Nanobody edits against PTS lactose/cellobiose transporter subunit IIA

The target is PTS lactose/cellobiose transporter subunit IIA from Bacillota.

Target sequence: MENEMELTIMRLITAAGDARSLAMQAIRAARAGHLDEADALMIECDKKMVDAHQCQTGLIFAETNGSPVPITLLMVHAQDHVMNAMTVKDMAGEMIEMIRAATPAEKPWK

Starting nanobody, numbered sequentially rather than by an antibody scheme: EVQLVESGGGVVQPGGSLRLSCAASGFTFSYSGMSWVRQAPGKGPEWVSYIRAYRNKKRYADSVKGRFTISRDNSKNTLYLQMNSLRPEDTALYYCAKPKGGGYEWDYDLSSQGTLVTVSS

Predicted structure:
Amino acid sequence: MENEMELTIMRLITAAGDARSLAMQAIRAARAGHLDEADALMIECDKKMVDAHQCQTGLIFAETNGSPVPITLLMVHAQDHVMNAMTVKDMAGEMIEMIRAATPAEKPWK
Amino acid sequence: EVQLVESGGGVVQPGGSLRLSCAASGFTFSYSGMSWVRQAPGKGPEWVSYIRAYRNKKRYADSVKGRFTISRDNSKNTLYLQMNSLRPEDTALYYCAKPKGGGYEWDYDLSSQGTLVTVSS
């Protein structure tokens, strides 16, 4: 029980860290002009976040229905990683939009 | 091997509607932005619309804004173009295209047969 919880938490920390790294890589790809690559990296970032977000949502739902999960330091640490990754992902999305808007379009047949 | 197969073209009267489909294979469709491009008889290719892979953000040529809608279904590897309020100047061979590197909606390579749309009164 406790060992399974710790392994799940460590997987969440790792997935959140991977997601944050992918979002940062997406910003770098966009700055280099590789906009399709940036979009692909953001899609992979979203995939890494899905399990973490679903778990977080499930824990919140359980607590609001009277079955709270004990708060441990590892759980707090995992939550910090998940929330940081979500924030970086959202900011990376906005930064990529700013890069695209700063790139003037030219007609492809002129 | 990238393969794009267009369908849904035909002959319609001005003011009519058509929905084009593009079946994609040979690449990870959900990771790629996609464009519609058209070529009228005797003219060069004209970019029509683009949809991004991330968040499905859409762009349109001024000539089709408000009349055409691009969409995609990643579960079916299919790109769509809903064309409403069709005009004779929309007559063209329509292609779907995977944009060349950089992800720019105007940077493409036409390698498919296309589907013919004829708008005639």

All structures and outcomes here are computed predictions, and none comes from an experiment.

The first candidate carries Y54D. The binder's Tyr54 lies against Asp39, Met42, Ile43 and Asp46 on a target helix. Predicted affinity decreases sharply, and the starting design remains the parent sequence, the best so far and the base for further edits. No reliable binding pose emerges, probably because aspartate removes the ring's packing and brings a negative charge near the target's aspartates.

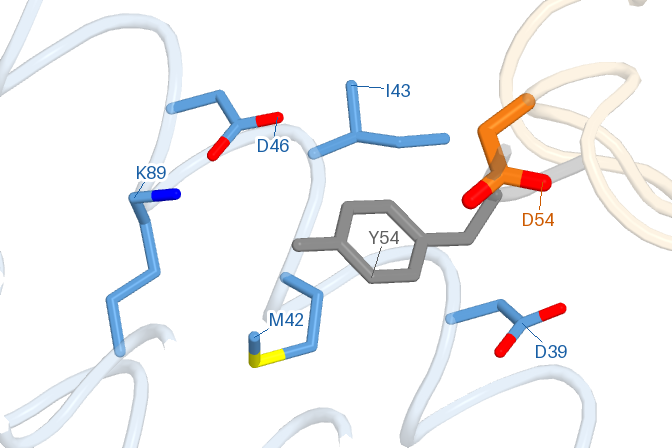
Y54D laid onto the earlier pose near target Asp39, Met42, Ile43 and Asp46, with the old side chain gray, the new one orange and target residues blue. In every panel, a dashed line is a polar contact in that particular model; the text goes by what most predictions agree on, which may be fewer bonds.

R52S replaces the binder's Arg52, which forms salt bridges with target Asp39 and Glu97 and presses against the like-charged Arg100. The modelled interaction gets stronger, and the edit is kept. Ser52 only grazes target Asp39 and Arg100. Binder Trp47 gains packing with target Ala105 and Glu106, and binder Tyr50 hydrogen bonds to Arg100, although binder Lys57 loses its bridge to Glu97. Relief of crowding and repulsion around Arg100 may outweigh the lost bridges.

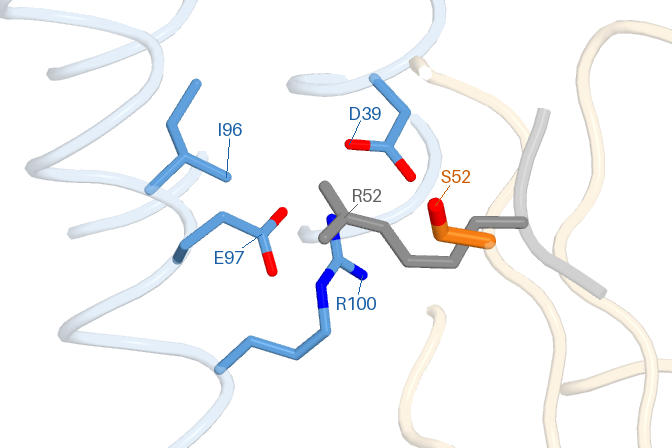
R52S beside target Asp39, Glu97 and Arg100.

Y31F removes the hydroxyl from binder Tyr31, which rests on target Ala40 and Ile43 and hydrogen bonds to Glu44. This candidate is a poorer predicted binder and is dropped. Phe31 keeps the packing but cannot make the hydrogen bond, suggesting that the hydroxyl contributes in its own right.

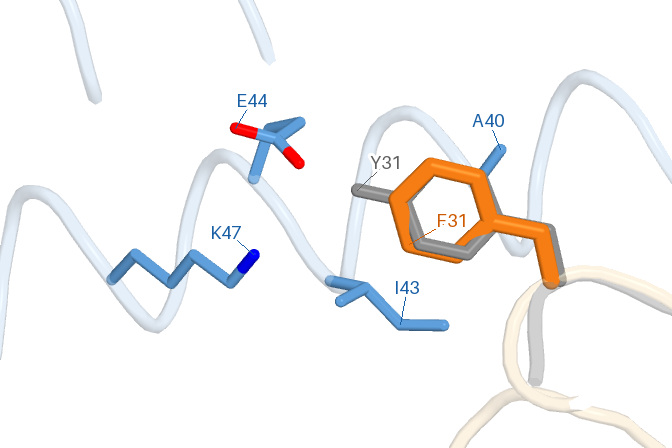
Y31F with target Ala40, Ile43, Glu44 and Lys47.

S52Y puts a ring in place of binder Ser52, which lightly contacts target Asp39 and Arg100. Predicted affinity decreases, so serine stays. Tyr52 packs against target Leu35 and Arg100, and binder Arg55 reaches target Gly93 and Glu94. Meanwhile binder Tyr50 switches its hydrogen bond from target Arg100 to Asp36, and binder Tyr54 leaves target Ile43. Bulk here seems to unsettle the neighbouring contacts.

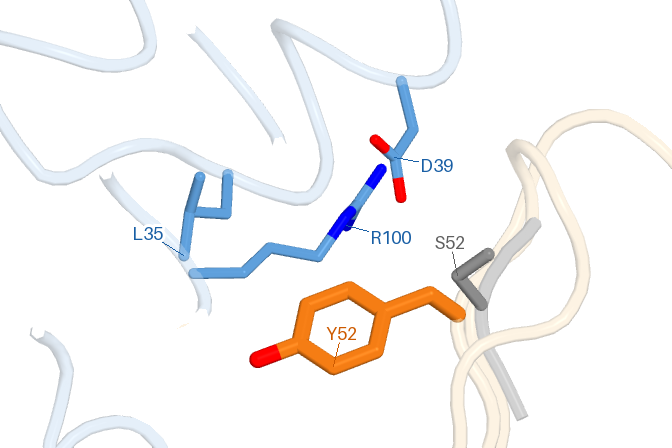
S52Y among target Leu35, Asp39 and Arg100.

With Y31G, the binder gives up the side chain that meets target Ala40, Ile43 and Glu44. The modelled interaction gets much weaker, and the edit is discarded. The nanobody cannot be placed with confidence. Since phenylalanine costs less, the ring probably matters as well as the hydroxyl, though glycine may also loosen the loop.

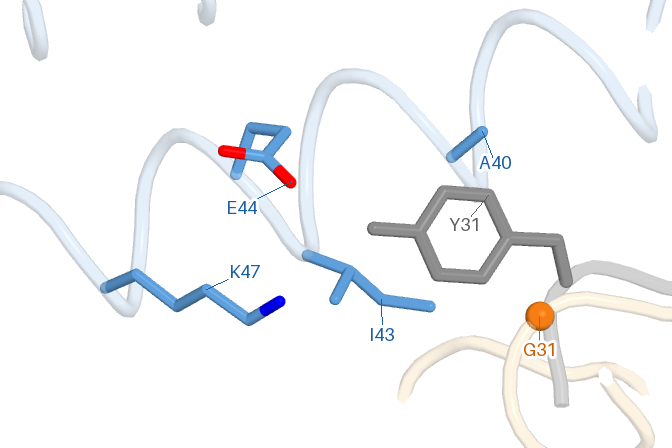
Y31G facing target Ala40, Ile43 and Glu44.

Y54E+R59I changes binder Tyr54, which lies along target Asp39, Met42 and Ile43 and hydrogen bonds to Asp46, and binder Arg59, which touches target Ala105. The result is a far poorer predicted binder, and the parent sequence stands. There is no dependable pose to inspect. Another acid at position 54 plausibly meets the same repulsion as aspartate, but the edit at 59 could contribute.

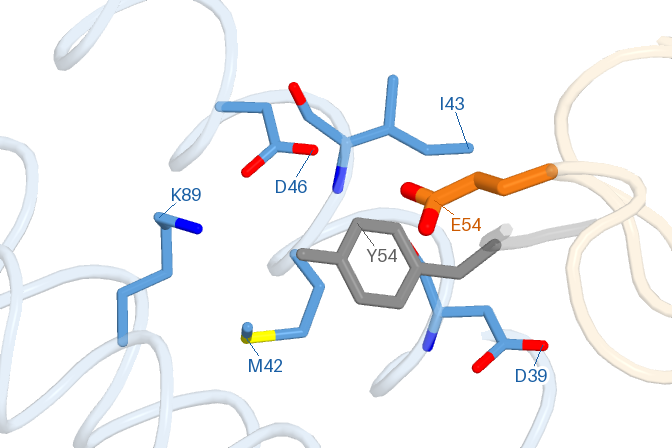
Y54E laid onto the earlier pose beside target Asp39, Met42, Ile43 and Asp46.

In K57T+G102R, the outgoing binder residues are Lys57, which leans on target Glu97, and Gly102, whose backbone hydrogen bonds to that of target Leu35. Predicted affinity increases, and both edits enter the parent sequence. Thr57 hydrogen bonds to Glu97 and packs against it and target Arg100, while Arg102 trades the backbone bond for contact with target His34. Binder Arg55 gains a salt bridge to target Glu94, and binder Tyr50 loses its bond to Arg100. A short hydroxyl side chain may suit this spot between opposite charges, but neither edit can be credited alone.

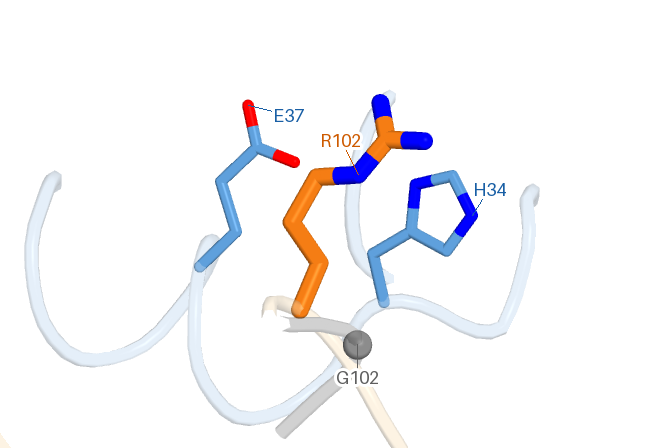
G102R near target His34 and Glu37, with the old binder laid onto the new pose.

S52K+Y104F alters binder Ser52, just within reach of target Asp39 and Arg100, and binder Tyr104, which sits against target Gly33 and Thr103. Predicted affinity decreases greatly, and neither edit is kept. No convincing complex forms. Lysine may bring back bulk and positive charge beside Arg100, though the missing hydroxyl at 104 cannot be ruled out.

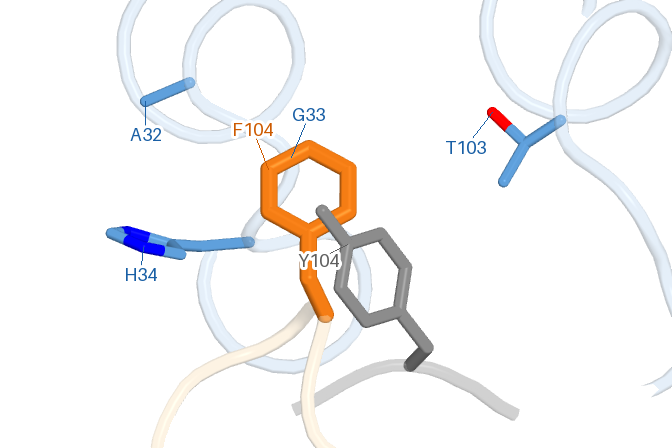
Y104F laid onto the earlier pose near target Gly33 and Thr103.

The candidate A53Y+Y104T enlarges binder Ala53, which brushes target Asp39 and Ile43, and shrinks binder Tyr104, next to target Gly33 and Thr103. The modelled interaction gets far weaker, leaving the parent sequence unchanged. The pose is uncertain. A ring at 53 might collide with the helix, threonine at 104 might lose useful packing, or both.

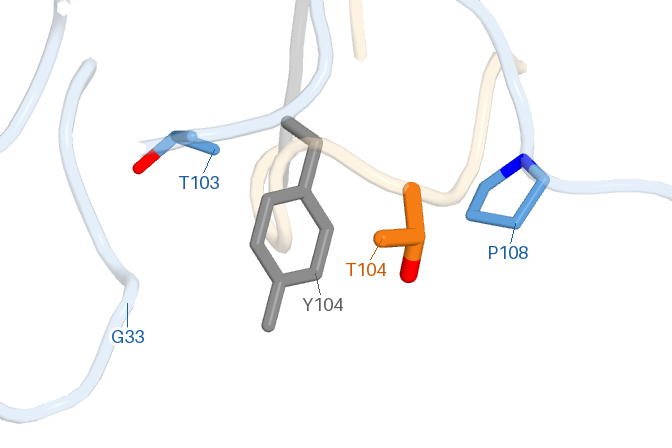
Y104T laid onto the earlier pose with target Gly33, Thr103 and Pro108.

Y50T+T57R replaces binder Tyr50, now only marginally in contact with target Asp36, Asp39 and Arg100, and binder Thr57, which bonds to target Glu97 and touches Arg100. This is a poorer predicted binder and is set aside. Thr50 merely skims target Ala105, and Arg57 forms a salt bridge with Glu97 but no longer packs against Arg100. Losing threonine's fit at 57 may be the cost, although the two effects cannot be separated.

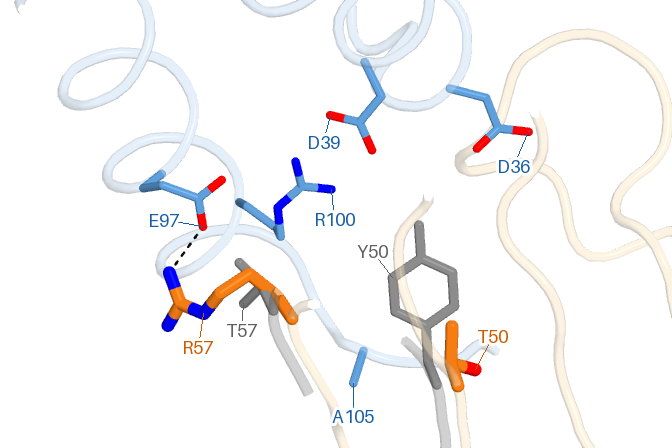
Y50T+T57R with target Asp36, Asp39, Glu97, Arg100 and Ala105.

S30W places a large ring at binder Ser30, which scarcely reaches target Ile43. Predicted affinity decreases, and serine is retained. Trp30 makes no more of Ile43 than serine does. Binder Tyr31 loses packing with target Glu44, while binder Trp106 picks up target Trp109. The ring may disturb its neighbour without adding a useful contact itself.

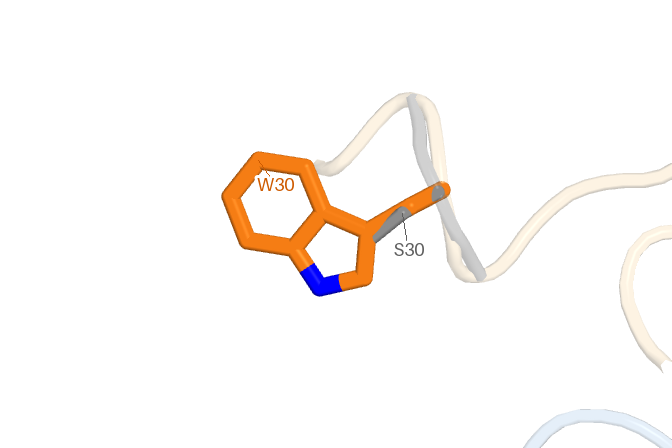
S30W, with no target residue close enough to be drawn.

W106F trims binder Trp106, which hydrogen bonds to the backbone of target Pro104 and lies along Ala105 through Pro108. Predicted affinity is about unchanged, and the parent sequence keeps tryptophan. Phe106 has only a glancing contact with target Trp109, while binder Tyr50 regains its bond to target Arg100. The lost contacts do not explain the even result; perhaps they are worth little, or the regained bond compensates.

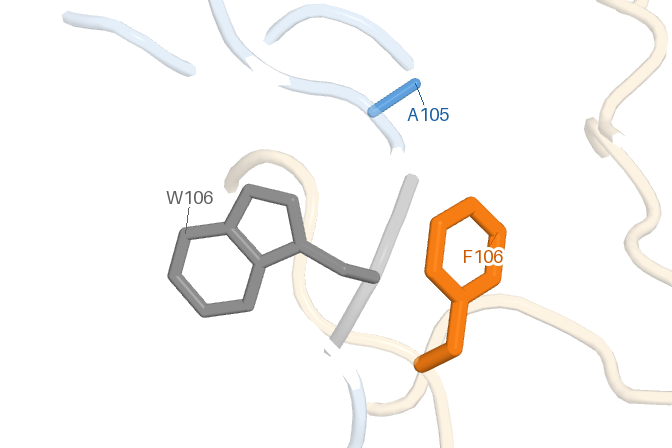
W106F near target Ala105, with the old binder laid onto the new pose.

S52R restores the starting residue where binder Ser52 grazes target Asp39 and Arg100. The modelled interaction gets weaker, so Ser52 remains. Arg52 again bridges to target Asp39 and Glu97 while crowding Arg100. Binder Trp47 loses target Ala105 and Glu106, and binder Thr57 loses its hydrogen bond to Glu97. This supports the idea that a small residue at 52 lets its neighbours settle.

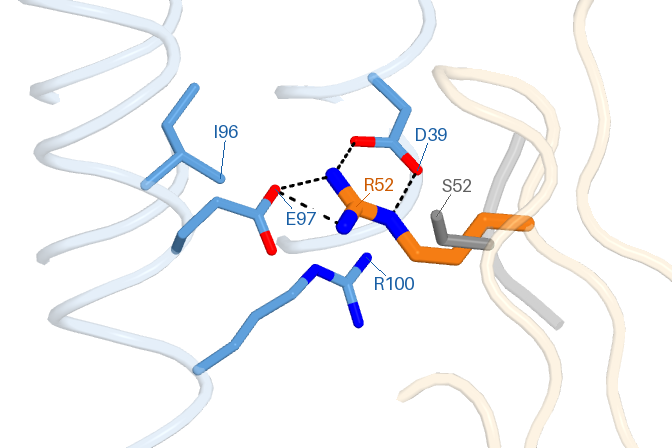
S52R beside target Asp39, Glu97 and Arg100.

T57I puts a branched hydrocarbon in place of binder Thr57, which hydrogen bonds to target Glu97 and rests against it and Arg100. The candidate is a poorer predicted binder and is not adopted. Ile57 preserves the packing without the hydrogen bond, and the backbone of binder Gly33 loses its bond to target Asp36. The hydroxyl is likely part of what suits threonine to this site.

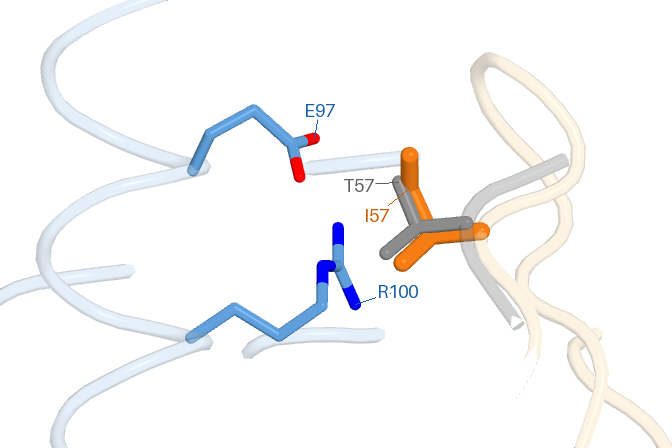
T57I against target Glu97 and Arg100.

E105P replaces binder Glu105, a salt bridge partner of target Arg100. The modelled interaction stays about as strong, and the edit is not carried forward. Pro105 only skirts target Thr103, Pro104 and Ala105. Binder Tyr50 and Ser52 engage Arg100, and the backbone of binder Ala53 bonds to target Asp39, which may offset the missing bridge.

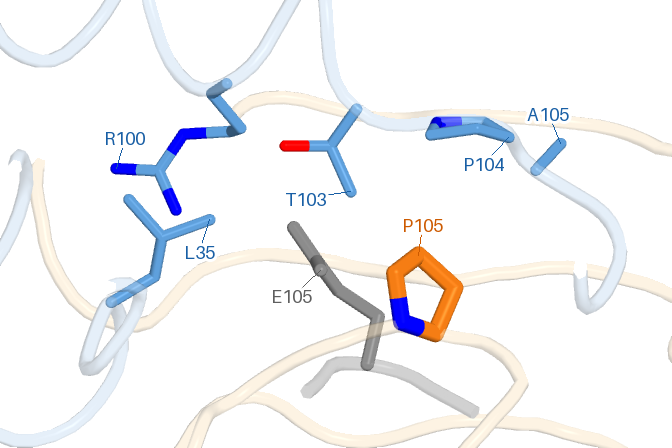
E105P with target Arg100, Thr103, Pro104 and Ala105.

S32G+Y54W changes binder Ser32, in faint contact with target Asp36, and binder Tyr54, set against target Asp39, Met42 and Asp46. Predicted affinity decreases, and both edits are dropped. Gly32 has no consistent partner. Trp54 covers target Asp39, Met42, Ile43 and Gly93 and hydrogen bonds to Asp46, so its contacts do not explain the decrease. A looser loop or an awkward fit of the larger ring could be responsible.

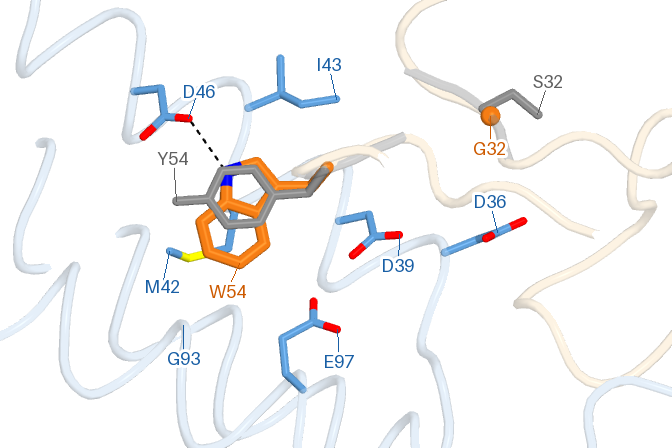
S32G+Y54W with target Asp36, Asp39, Met42, Ile43, Asp46 and Gly93.

A53Y now appears alone, at the binder alanine that lightly meets target Asp39 and Ile43. It gives a much poorer predicted binder and is rejected. No trustworthy pose is found, probably because there is no room for a ring against the helix. This edit could account for the A53Y+Y104T result, leaving the effect of Y104T unknown.

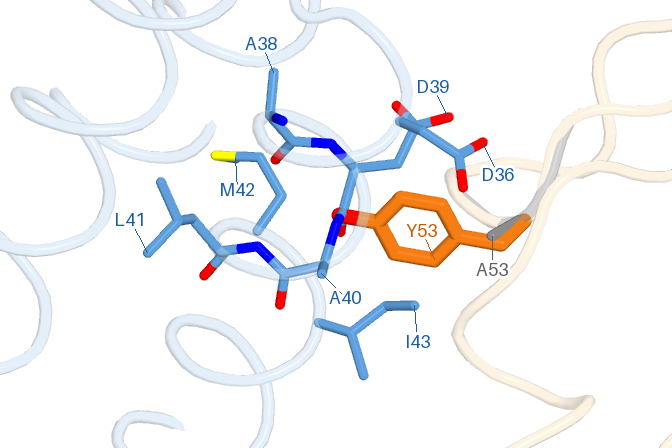
A53Y laid onto the earlier pose by target Asp39, Ala40, Met42 and Ile43.

Y31N substitutes a short amide for binder Tyr31, which now packs against target Ala40, Ile43 and Glu44 and hydrogen bonds to Glu44 and Lys47. Predicted affinity decreases steeply, so tyrosine stays. The binding pose is unresolved. Asparagine can form hydrogen bonds, but it presumably lacks the reach and packing surface of the ring.

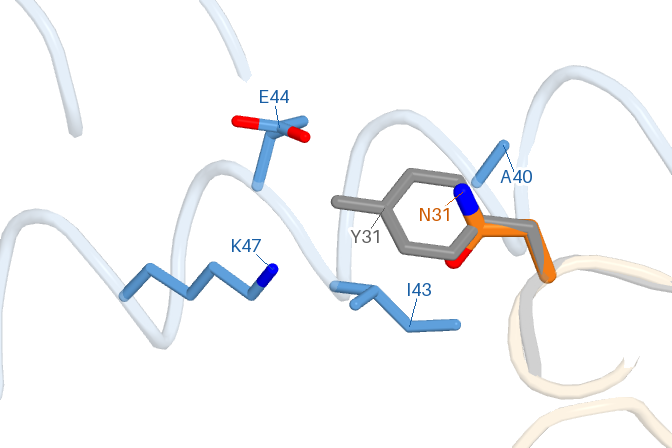
Y31N laid onto the earlier pose near target Ala40, Ile43, Glu44 and Lys47.

Y50K introduces a positive charge at binder Tyr50, which hardly engages target Asp36, Asp39 and Arg100. The modelled interaction gets stronger, and this candidate becomes the parent sequence. Lys50 forms a salt bridge with Asp36, and binder Tyr54 regains target Ile43. Binder Gly33 gives up its backbone bond to Asp36, and binder Thr57 its packing with target Glu97. The gain probably comes from exchanging an underused ring for a complementary charge.

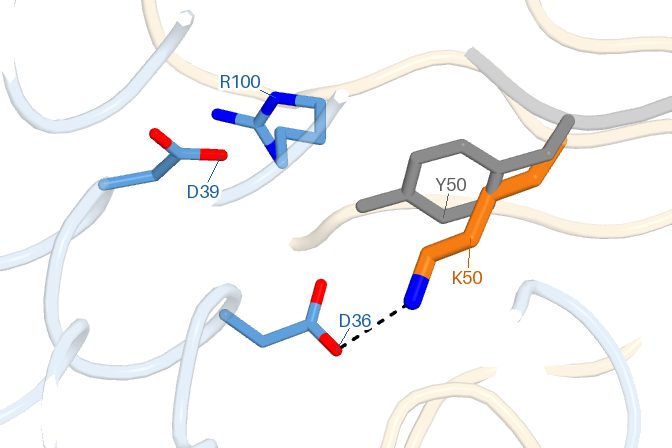
Y50K with target Asp36, Asp39 and Arg100.

The best design overall carries Y50K+R52S+K57T+G102R. It is a far better predicted binder than the starting nanobody, and its interface is modelled with confidence.

Final sequence: EVQLVESGGGVVQPGGSLRLSCAASGFTFSYSGMSWVRQAPGKGPEWVSKISAYRNTKRYADSVKGRFTISRDNSKNTLYLQMNSLRPEDTALYYCAKPKGRGYEWDYDLSSQGTLVTVSS

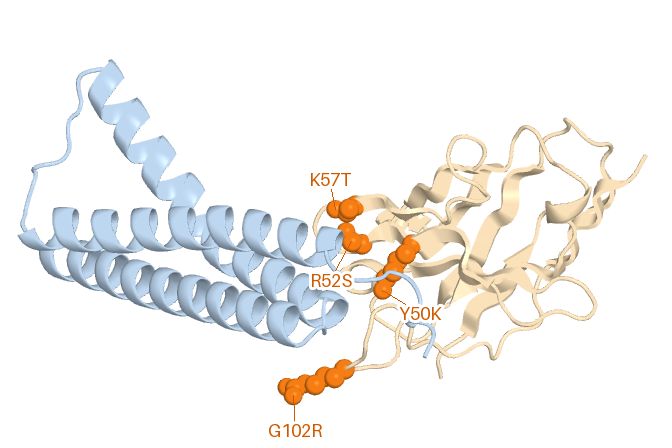
The whole final complex, with the target pale blue, the binder pale orange and side chains that differ from the start as orange spheres.

Against this target, the predictions favor tyrosines at binder positions 31 and 54, lying along the acidic helix that carries target Asp39, Ile43, Glu44 and Asp46. Position 31 appears to need both ring and hydroxyl. They also favor lysine at 50 to pair with target Asp36, small residues at 52 and 53, and threonine at 57 to hydrogen bond with target Glu97. Binder Arg102 bridges to target Glu37 in the final model, though its separate value is untested, as is that of binder Trp47, Arg55 and Arg59. Binder positions 105 and 106 each tolerate the one replacement tried.

The predictions disfavor an acid at binder position 54, loss of the ring at 31, and bulk at 30, 52 or 53. Positive charge seems useful where it can meet a target acid without crowding target Arg100. At binder position 52, a serine that makes little contact is predicted to serve better than an arginine that forms salt bridges.